# Substitutions in a minibinder against an Emmonsia crescens protein

The target is the aminoglycoside phosphotransferase domain-containing protein from Emmonsia crescens.

Target sequence: MPLAGPFKTIKEFHDWFSTWPQLRVLGSLKYPDPYREFLPDDGTIKFTHGDLHRENIMISSTSPPRVLAVIDWTHAGWYPDYWEYCKAMYTSDYAGEWRNIWIPKFLDQYAAVDAVFGIYVMAIGAV

Starting binder sequence: MEEIAKQLKEPIELMQKAGPYKLDGISEKDDVEEDDDRYYIPSGDFMFIYDKKTKNPIIIRIK

In silico complex, binder last:
Amino acid sequence: MPLAGPFKTIKEFHDWFSTWPQLRVLGSLKYPDPYREFLPDDGTIKFTHGDLHRENIMISSTSPPRVLAVIDWTHAGWYPDYWEYCKAMYTSDYAGEWRNIWIPKFLDQYAAVDAVFGIYVMAIGAV
Amino acid sequence: MEEIAKQLKEPIELMQKAGPYKLDGISEKDDVEEDDDRYYIPSGDFMFIYDKKTKNPIIIRIK
């Protein structure tokens, strides 16, 4: 993730976050970001795992299986409230059950942000 | 897989609750335990453990 901040507000973070598609494609900021309004400035900041995929959830070999641990917190930090959901959706197999059935059952859903999240994360590279 | 998804709600809530202790110099929570090396924050069937030296958290099942 590129070095930046500190950011005093969510809006300041979003203004920075939204610059990346143009910077990556055009090398400069020439146009208003048409997707900026999907990034909600009135949300909260929450402690976030940031890499919540199946391999980071340890389960027992029993039947029924039990969750034993959540591991690999190297991406953890403070992010907007939508970050856990959107990042998990972005990093999972688009057609897979984990993304489409199970993530929505244990994380609060942020469909509007999710619709544009990949554009920004892809432009930044590694988040 | 439905069973795993149901079980994940509690760790997610614990993570969001426990984060302030790791990053906040002031805490109002009674449930935090501490030794020389780690903070321990139990909630329900799970515990949030934060290693002060490595600065790495983990969540584990305790029940």
């Amino acid at each position: 993730m590129p070095l930046a901040g500190p950011f005093k507000t969510i809006k300041e973070f979003h203004d920075w976050f939204s610059t990346w598609p143009q910077l990556r494609v055009l090398g400069s900021l020439k146009y208003p970001d048409p997707y900026r309004e999907f990034l909600p400035d009135d949300g909260t900041i929450k402690f976030t795992h940031g890499d919540l995929h199946r391999e980071n959830i340890m389960i027992s070999s029993t039947s029924p299986p039990r969750v034993l641990a959540v591991i690999d917190w190297t991406h953890a930090g403070w992010y907007p409230d939508y970050w856990e959901y959107c990042k998990a959706m972005y990093t999972s197999d688009y057609a897979g059950e984990w993304r489409n059935i199970w993530i929505p059952k244990f994380l609060d859903q942020y469909a509007a942000v999710d619709a544009v999240f990949g554009i920004y994360v892809m432009a930044i590279g590694a988040v | 897989m439905e069973e795993i998804a149901k079980q994940l709600k509690e760790p997610i809530e614990l993570m969001q609750k426990a984060g302030p202790y790791k990053l906040d110099g002031i805490s109002e929570k009674d449930d935090v335990e501490e030794d020389d090396d780690r903070y321990y924050i139990p909630s329900g069937d799970f515990m949030f453990i934060y290693d002060k030296k490595t600065k790495n958290p983990i969540i584990i099942r305790i029940k």

All structures and binding outcomes here are computed rather than measured.

## R61D

R61D, in the binder's fourth strand, is predicted to impair binding severely. Arg61 lies against target Arg66 and Leu68 and hydrogen-bonds to the backbones of Val67 and Leu68. Aspartate would remove the like-charge pairing with Arg66, yet the variant cannot be placed reliably. Arginine's reach may matter more than the repulsion. The starting design remains the parent sequence, the best so far and the basis for the next variant.

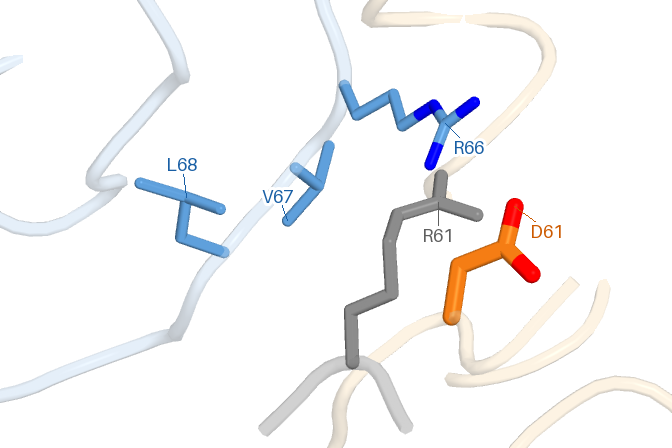
R61D beside target Arg66, Val67 and Leu68, with the old side chain gray, the new one orange and target residues blue. In every panel, a dashed line is a polar contact in that particular model; some don't hold up in repeat predictions, and the text doesn't count them.

## M15Q

M15Q, in the binder's first helix, scores above the parent sequence and is carried forward. Like methionine, glutamine contacts target Phe47, Thr48, His49 and Trp73, but it adds hydrogen bonds to Glu84 and the Phe47 backbone. Its amide probably satisfies polar groups that methionine only covers.

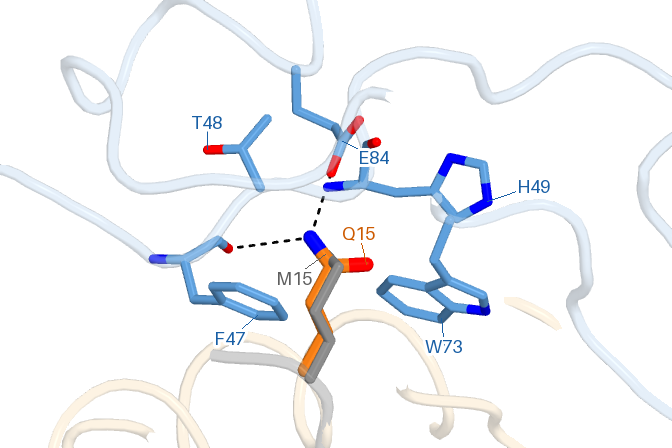
M15Q with target Phe47, Thr48, His49, Trp73 and Glu84.

## E3F, P57A and I59T

Together, E3F, P57A and I59T are strongly disfavored by the calculation. In the parent sequence, helical Glu3 grazes target Pro65, while fourth-strand Pro57 and Ile59 both rest on target Trp73. No dependable complex emerges for the variant. Smaller strand residues may cover that tryptophan poorly, but the three effects cannot be separated.

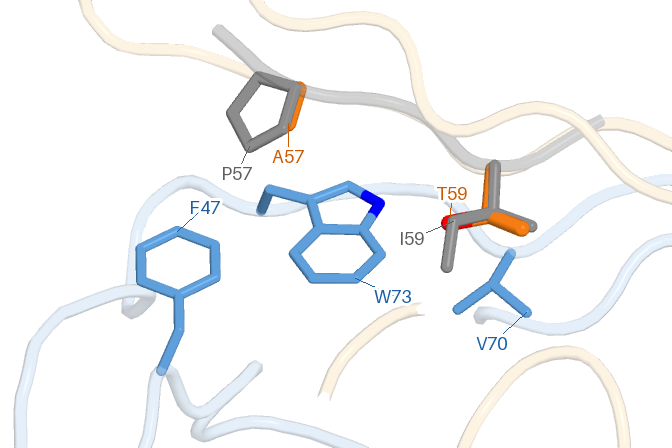
I59T and P57A with target Phe47, Val70 and Trp73.

## I26V

I26V scores about level with the parent sequence and is not kept. Neither side chain at this binder loop position makes lasting contact with the target, which may be why losing a carbon matters little.

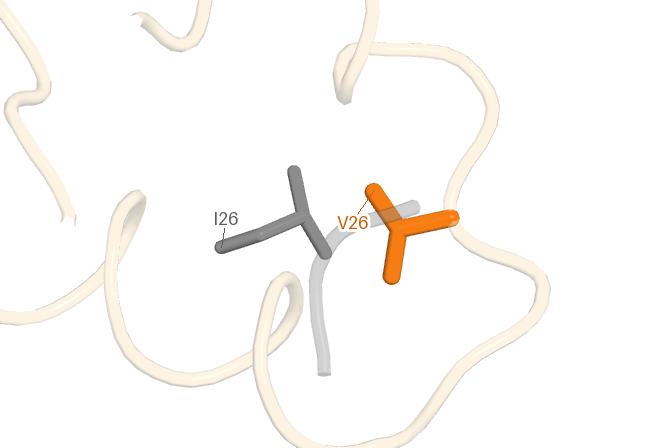
I26V, with the old binder overlaid on the new pose and no target residue close enough to draw.

## Q15H

Q15H scores far below the parent sequence. Binder Gln15 hydrogen-bonds to target Glu84 and the Phe47 backbone, whereas the histidine variant has no well-defined placement. Histidine can also form hydrogen bonds, but its rigid ring may not fit a site that accepts flexible glutamine and methionine.

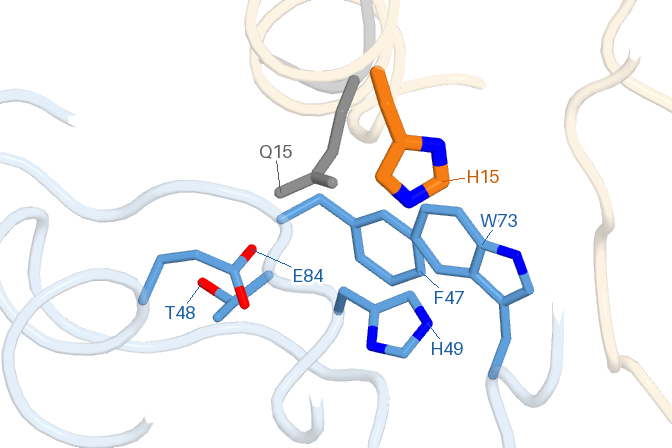
Q15H with target Phe47, Thr48, His49, Trp73 and Glu84.

## I4L

I4L, early in the first helix, is predicted to improve binding and joins the parent sequence. Leucine retains contact with target Ile59, Pro65 and Arg66 while exchanging Val67 for Trp102. Branching farther from the backbone may help it reach that aromatic ring. Nearby, binder Met1 shifts from target Trp98 to Glu97, and binder Glu2 and Ala5 pick up target Lys105.

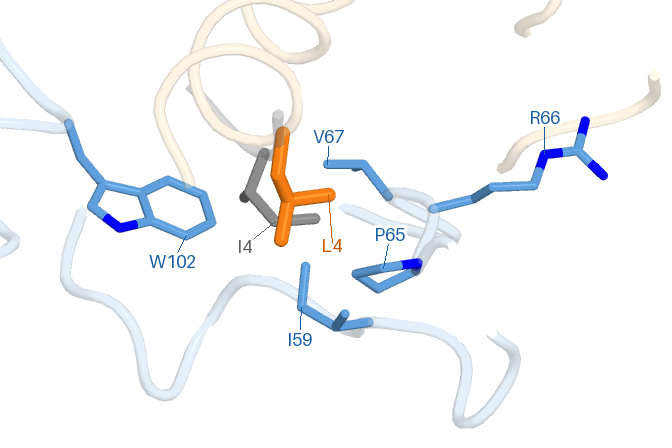
I4L among target Ile59, Pro65, Arg66, Val67 and Trp102.

## M1F, L4N and A5Q

The calculation heavily disfavors the combination of M1F, L4N and A5Q. Binder Met1, Leu4 and Ala5 all touch target Trp102, and replacing them leaves the binding geometry uncertain. Polar amides and a rigid phenyl ring plausibly disrupt this largely nonpolar cluster, though no single substitution can be blamed.

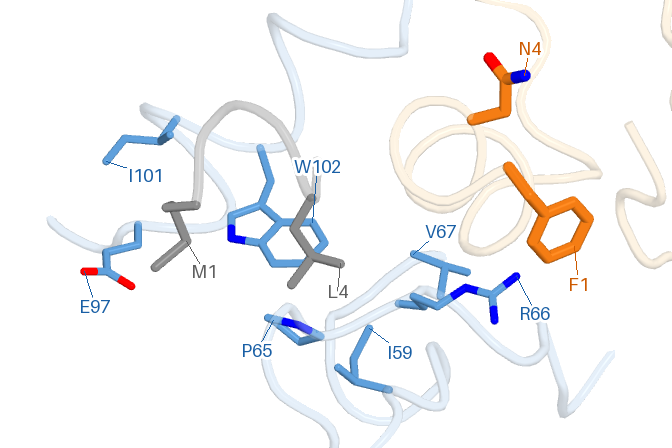
M1F and L4N overlaid on the earlier pose, near target Ile59, Pro65, Glu97, Ile101 and Trp102.

## P57A

P57A alone scores below the parent sequence and is set aside. Proline spans target Phe47 and Trp73, while alanine reaches only Trp73. Binder Phe48 gains contact with that tryptophan, apparently too little to compensate for the missing proline ring.

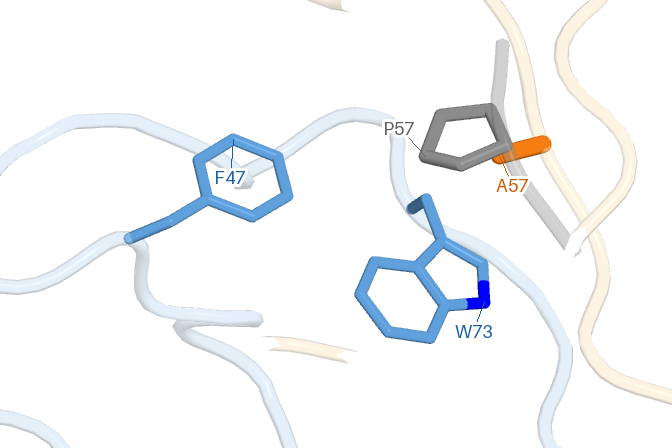
P57A beside target Phe47 and Trp73.

## E2D

E2D is predicted to impair binding greatly. At the start of the first helix, binder Glu2 forms a salt bridge with target Lys105; with aspartate, the model finds no convincing arrangement. The shorter side chain may fail to reach the lysine, although that alone hardly explains so large an effect.

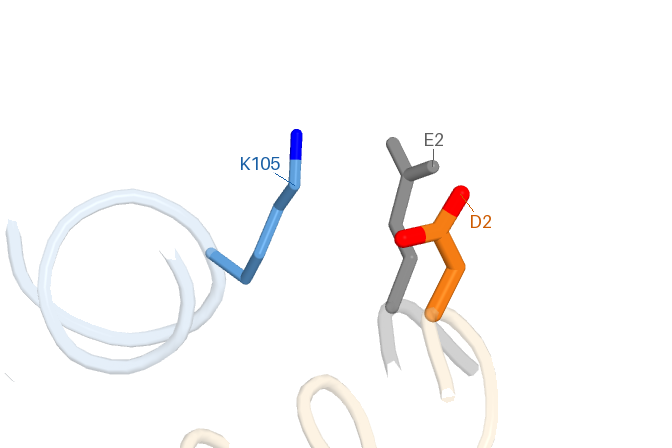
E2D overlaid on the earlier pose, beside target Lys105.

## E33Y

E33Y leaves predicted binding essentially unchanged, and the parent sequence stays. In the binder's first strand, neither glutamate nor tyrosine consistently meets the target, so their different chemistry presumably goes unfelt.

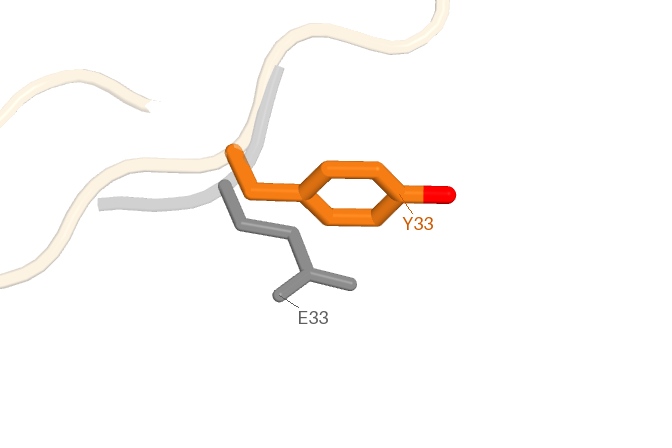
E33Y, with no target residue near enough to show.

## L4A, K9E and Q15M

The variant carrying L4A, K9E and Q15M scores far below the parent sequence. Binder Ala4 only brushes target Ile59 and Val67, giving up leucine's packing, and binder Met15 lacks glutamine's hydrogen bonds. Binder Glu9 touches target Phe106 as lysine does. The losses at positions 4 and 15 are likely causes, but the charge reversal may contribute.

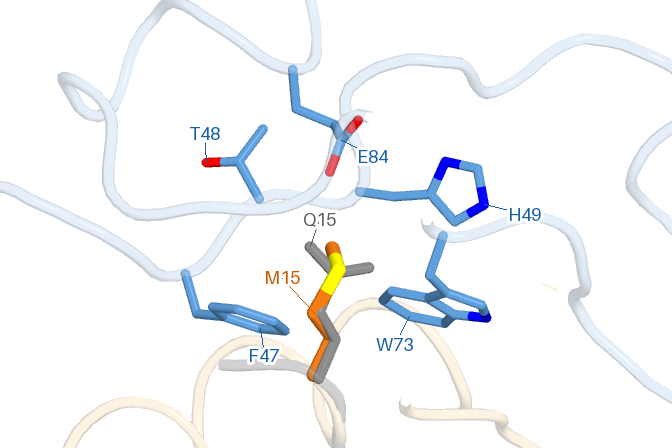
Q15M with target Phe47, Thr48, His49, Trp73 and Glu84.

## P20V, D24E and P57A

Combining P20V, D24E and P57A is favored by the calculation, and all three enter the parent sequence. In the first helix, position 20 loses a faint contact with target Trp78, and position 24 has no regular partner before or after. Ala57 again loses target Phe47 while binder Phe48 gains target Trp73. This time, binder Lys22 also reaches target Phe47, and binder Gln16 leaves target Lys46.

Since P57A alone is disfavored, the helix substitutions seem to compensate indirectly, perhaps by repositioning Lys22. Their separate roles are unresolved.

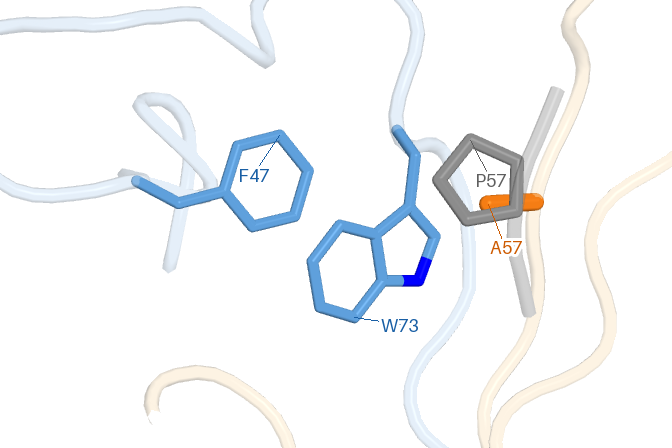
P57A with target Phe47 and Trp73.

## I59L

I59L is predicted to impair binding and is dropped. Binder Leu59 preserves the backbone hydrogen bond to target Val70 and the contact with Trp73, even adding packing against Val70. These contacts do not explain the decline; isoleucine's greater preference for strands might.

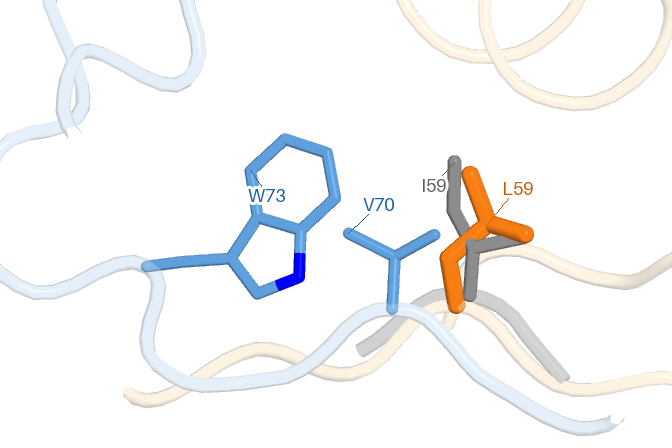
I59L beside target Val70 and Trp73.

## A5S

The calculation is about neutral toward A5S, which is not adopted. Both alanine and serine sit against target Trp102 and Lys105, suggesting that this helix position tolerates a hydroxyl on a small side chain.

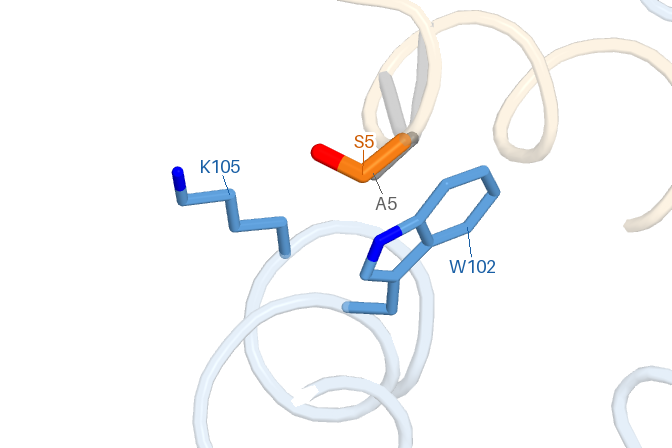
A5S beside target Trp102 and Lys105.

## P11L

P11L, in the first helix, scores below the parent sequence. Proline only skims target Val70, whereas leucine settles against Val67 and Val70. However, binder Glu2, Leu4 and Ala5 lose target Lys105, Ile59 and Trp102, respectively. Replacing proline may reshape the helix, gaining local packing at the expense of its first turn.

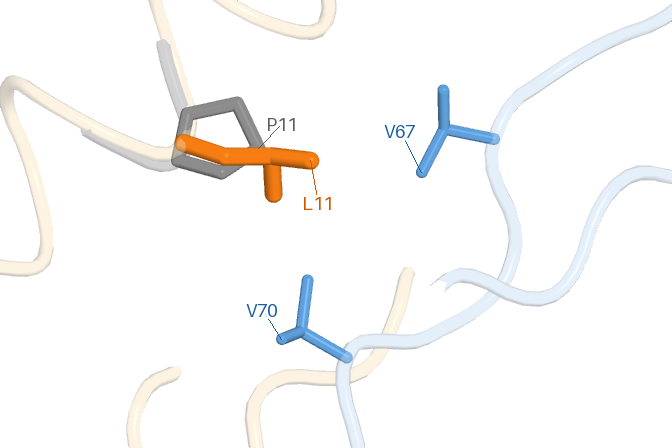
P11L with target Val67 and Val70.

## M1H, L4I and Q7M

As a group, M1H, L4I and Q7M are predicted to impair binding sharply. Binder position 1 retains only target Trp102, and position 4 only target Pro65. Binder Met7 meets target Pro65 and Arg66 but cannot reproduce glutamine's hydrogen bond to the Val67 backbone. The combined losses probably loosen this end of the helix.

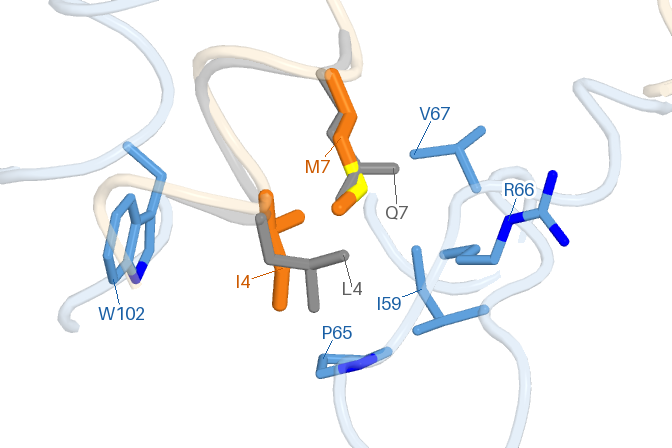
L4I and Q7M among target Ile59, Pro65, Arg66, Val67 and Trp102.

## L4Y, L8M and Q15R

L4Y, L8M and Q15R together score far below the parent sequence. Binder Leu8 ordinarily nestles among target Ile57, Val67, Trp98, Trp102 and Phe106, between binder Leu4 and Gln15 along the helix. The variant has no trustworthy docked structure. Crowding by tyrosine or arginine is plausible, but the cause is not isolated.

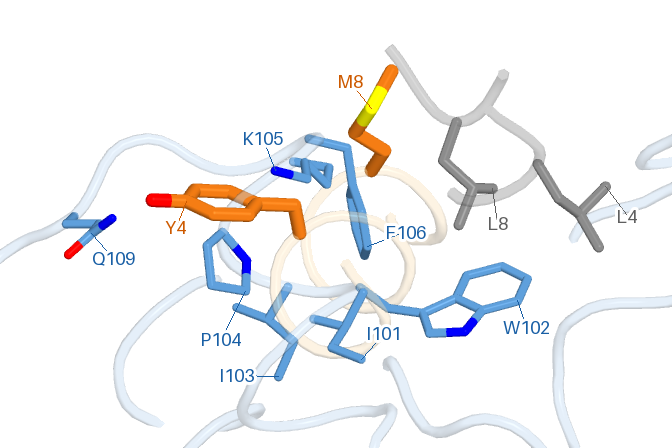
L8M and L4Y overlaid on the earlier pose, near target Ile101, Trp102, Lys105 and Phe106.

## L8Y, L23P and R61S

The calculation strongly disfavors L8Y with L23P and R61S. Binder Tyr8 keeps leucine's partners and adds target Ile59, which binder Leu4 loses. Pro23 gives up leucine's contact with target Trp78 and may distort the binder helix. Binder Ser61 retains target Leu68 but loses Arg66 and the hydrogen bond to Val67. Any of these changes could contribute.

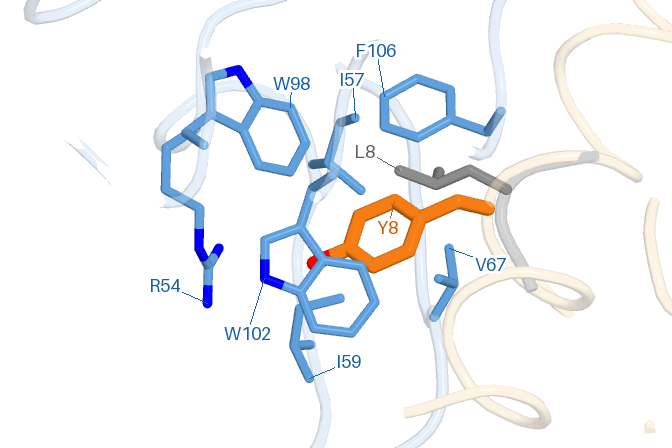
L8Y among target Ile57, Ile59, Val67, Trp98, Trp102 and Phe106.

## The final design and what the target wants

The best design overall carries I4L, M15Q, P20V, D24E and P57A. It scores far above the starting design, and its interface is predicted with confidence.

Final binder sequence: MEELAKQLKEPIELQQKAGVYKLEGISEKDDVEEDDDRYYIPSGDFMFIYDKKTKNAIIIRIK

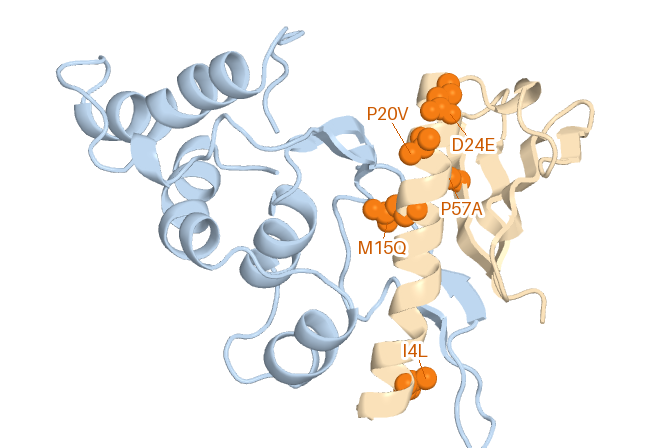
The final complex, with the target pale blue, the binder pale orange and side chains that differ from the start as orange spheres.

The predictions favor a helix that presents aliphatic side chains to the nonpolar surface around target Trp102 and Phe106. Binder Met1, Leu4, Leu8 and Ile12 supply this packing, with a small alanine or serine at position 5. The favored polar residues have specific partners: binder Glu2 meets target Lys105, binder Gln7 hydrogen-bonds to the target Val67 backbone, and binder Gln15 bridges target Glu84 and the Phe47 backbone.

The binder's fourth strand adds backbone hydrogen bonds to target Leu68 and Val70. Here the calculation prefers isoleucine at position 59 and a long arginine at 61, despite the nearby positive charge. Alanine at 57 is favored only alongside P20V and D24E.

The predictions argue against aspartate at binder positions 2 and 61, histidine at 15, leucine at 11 and 59, and replacing several of the helix's contact residues at once. The substitutions tried away from the interface, at 26 and 33, make little computed difference.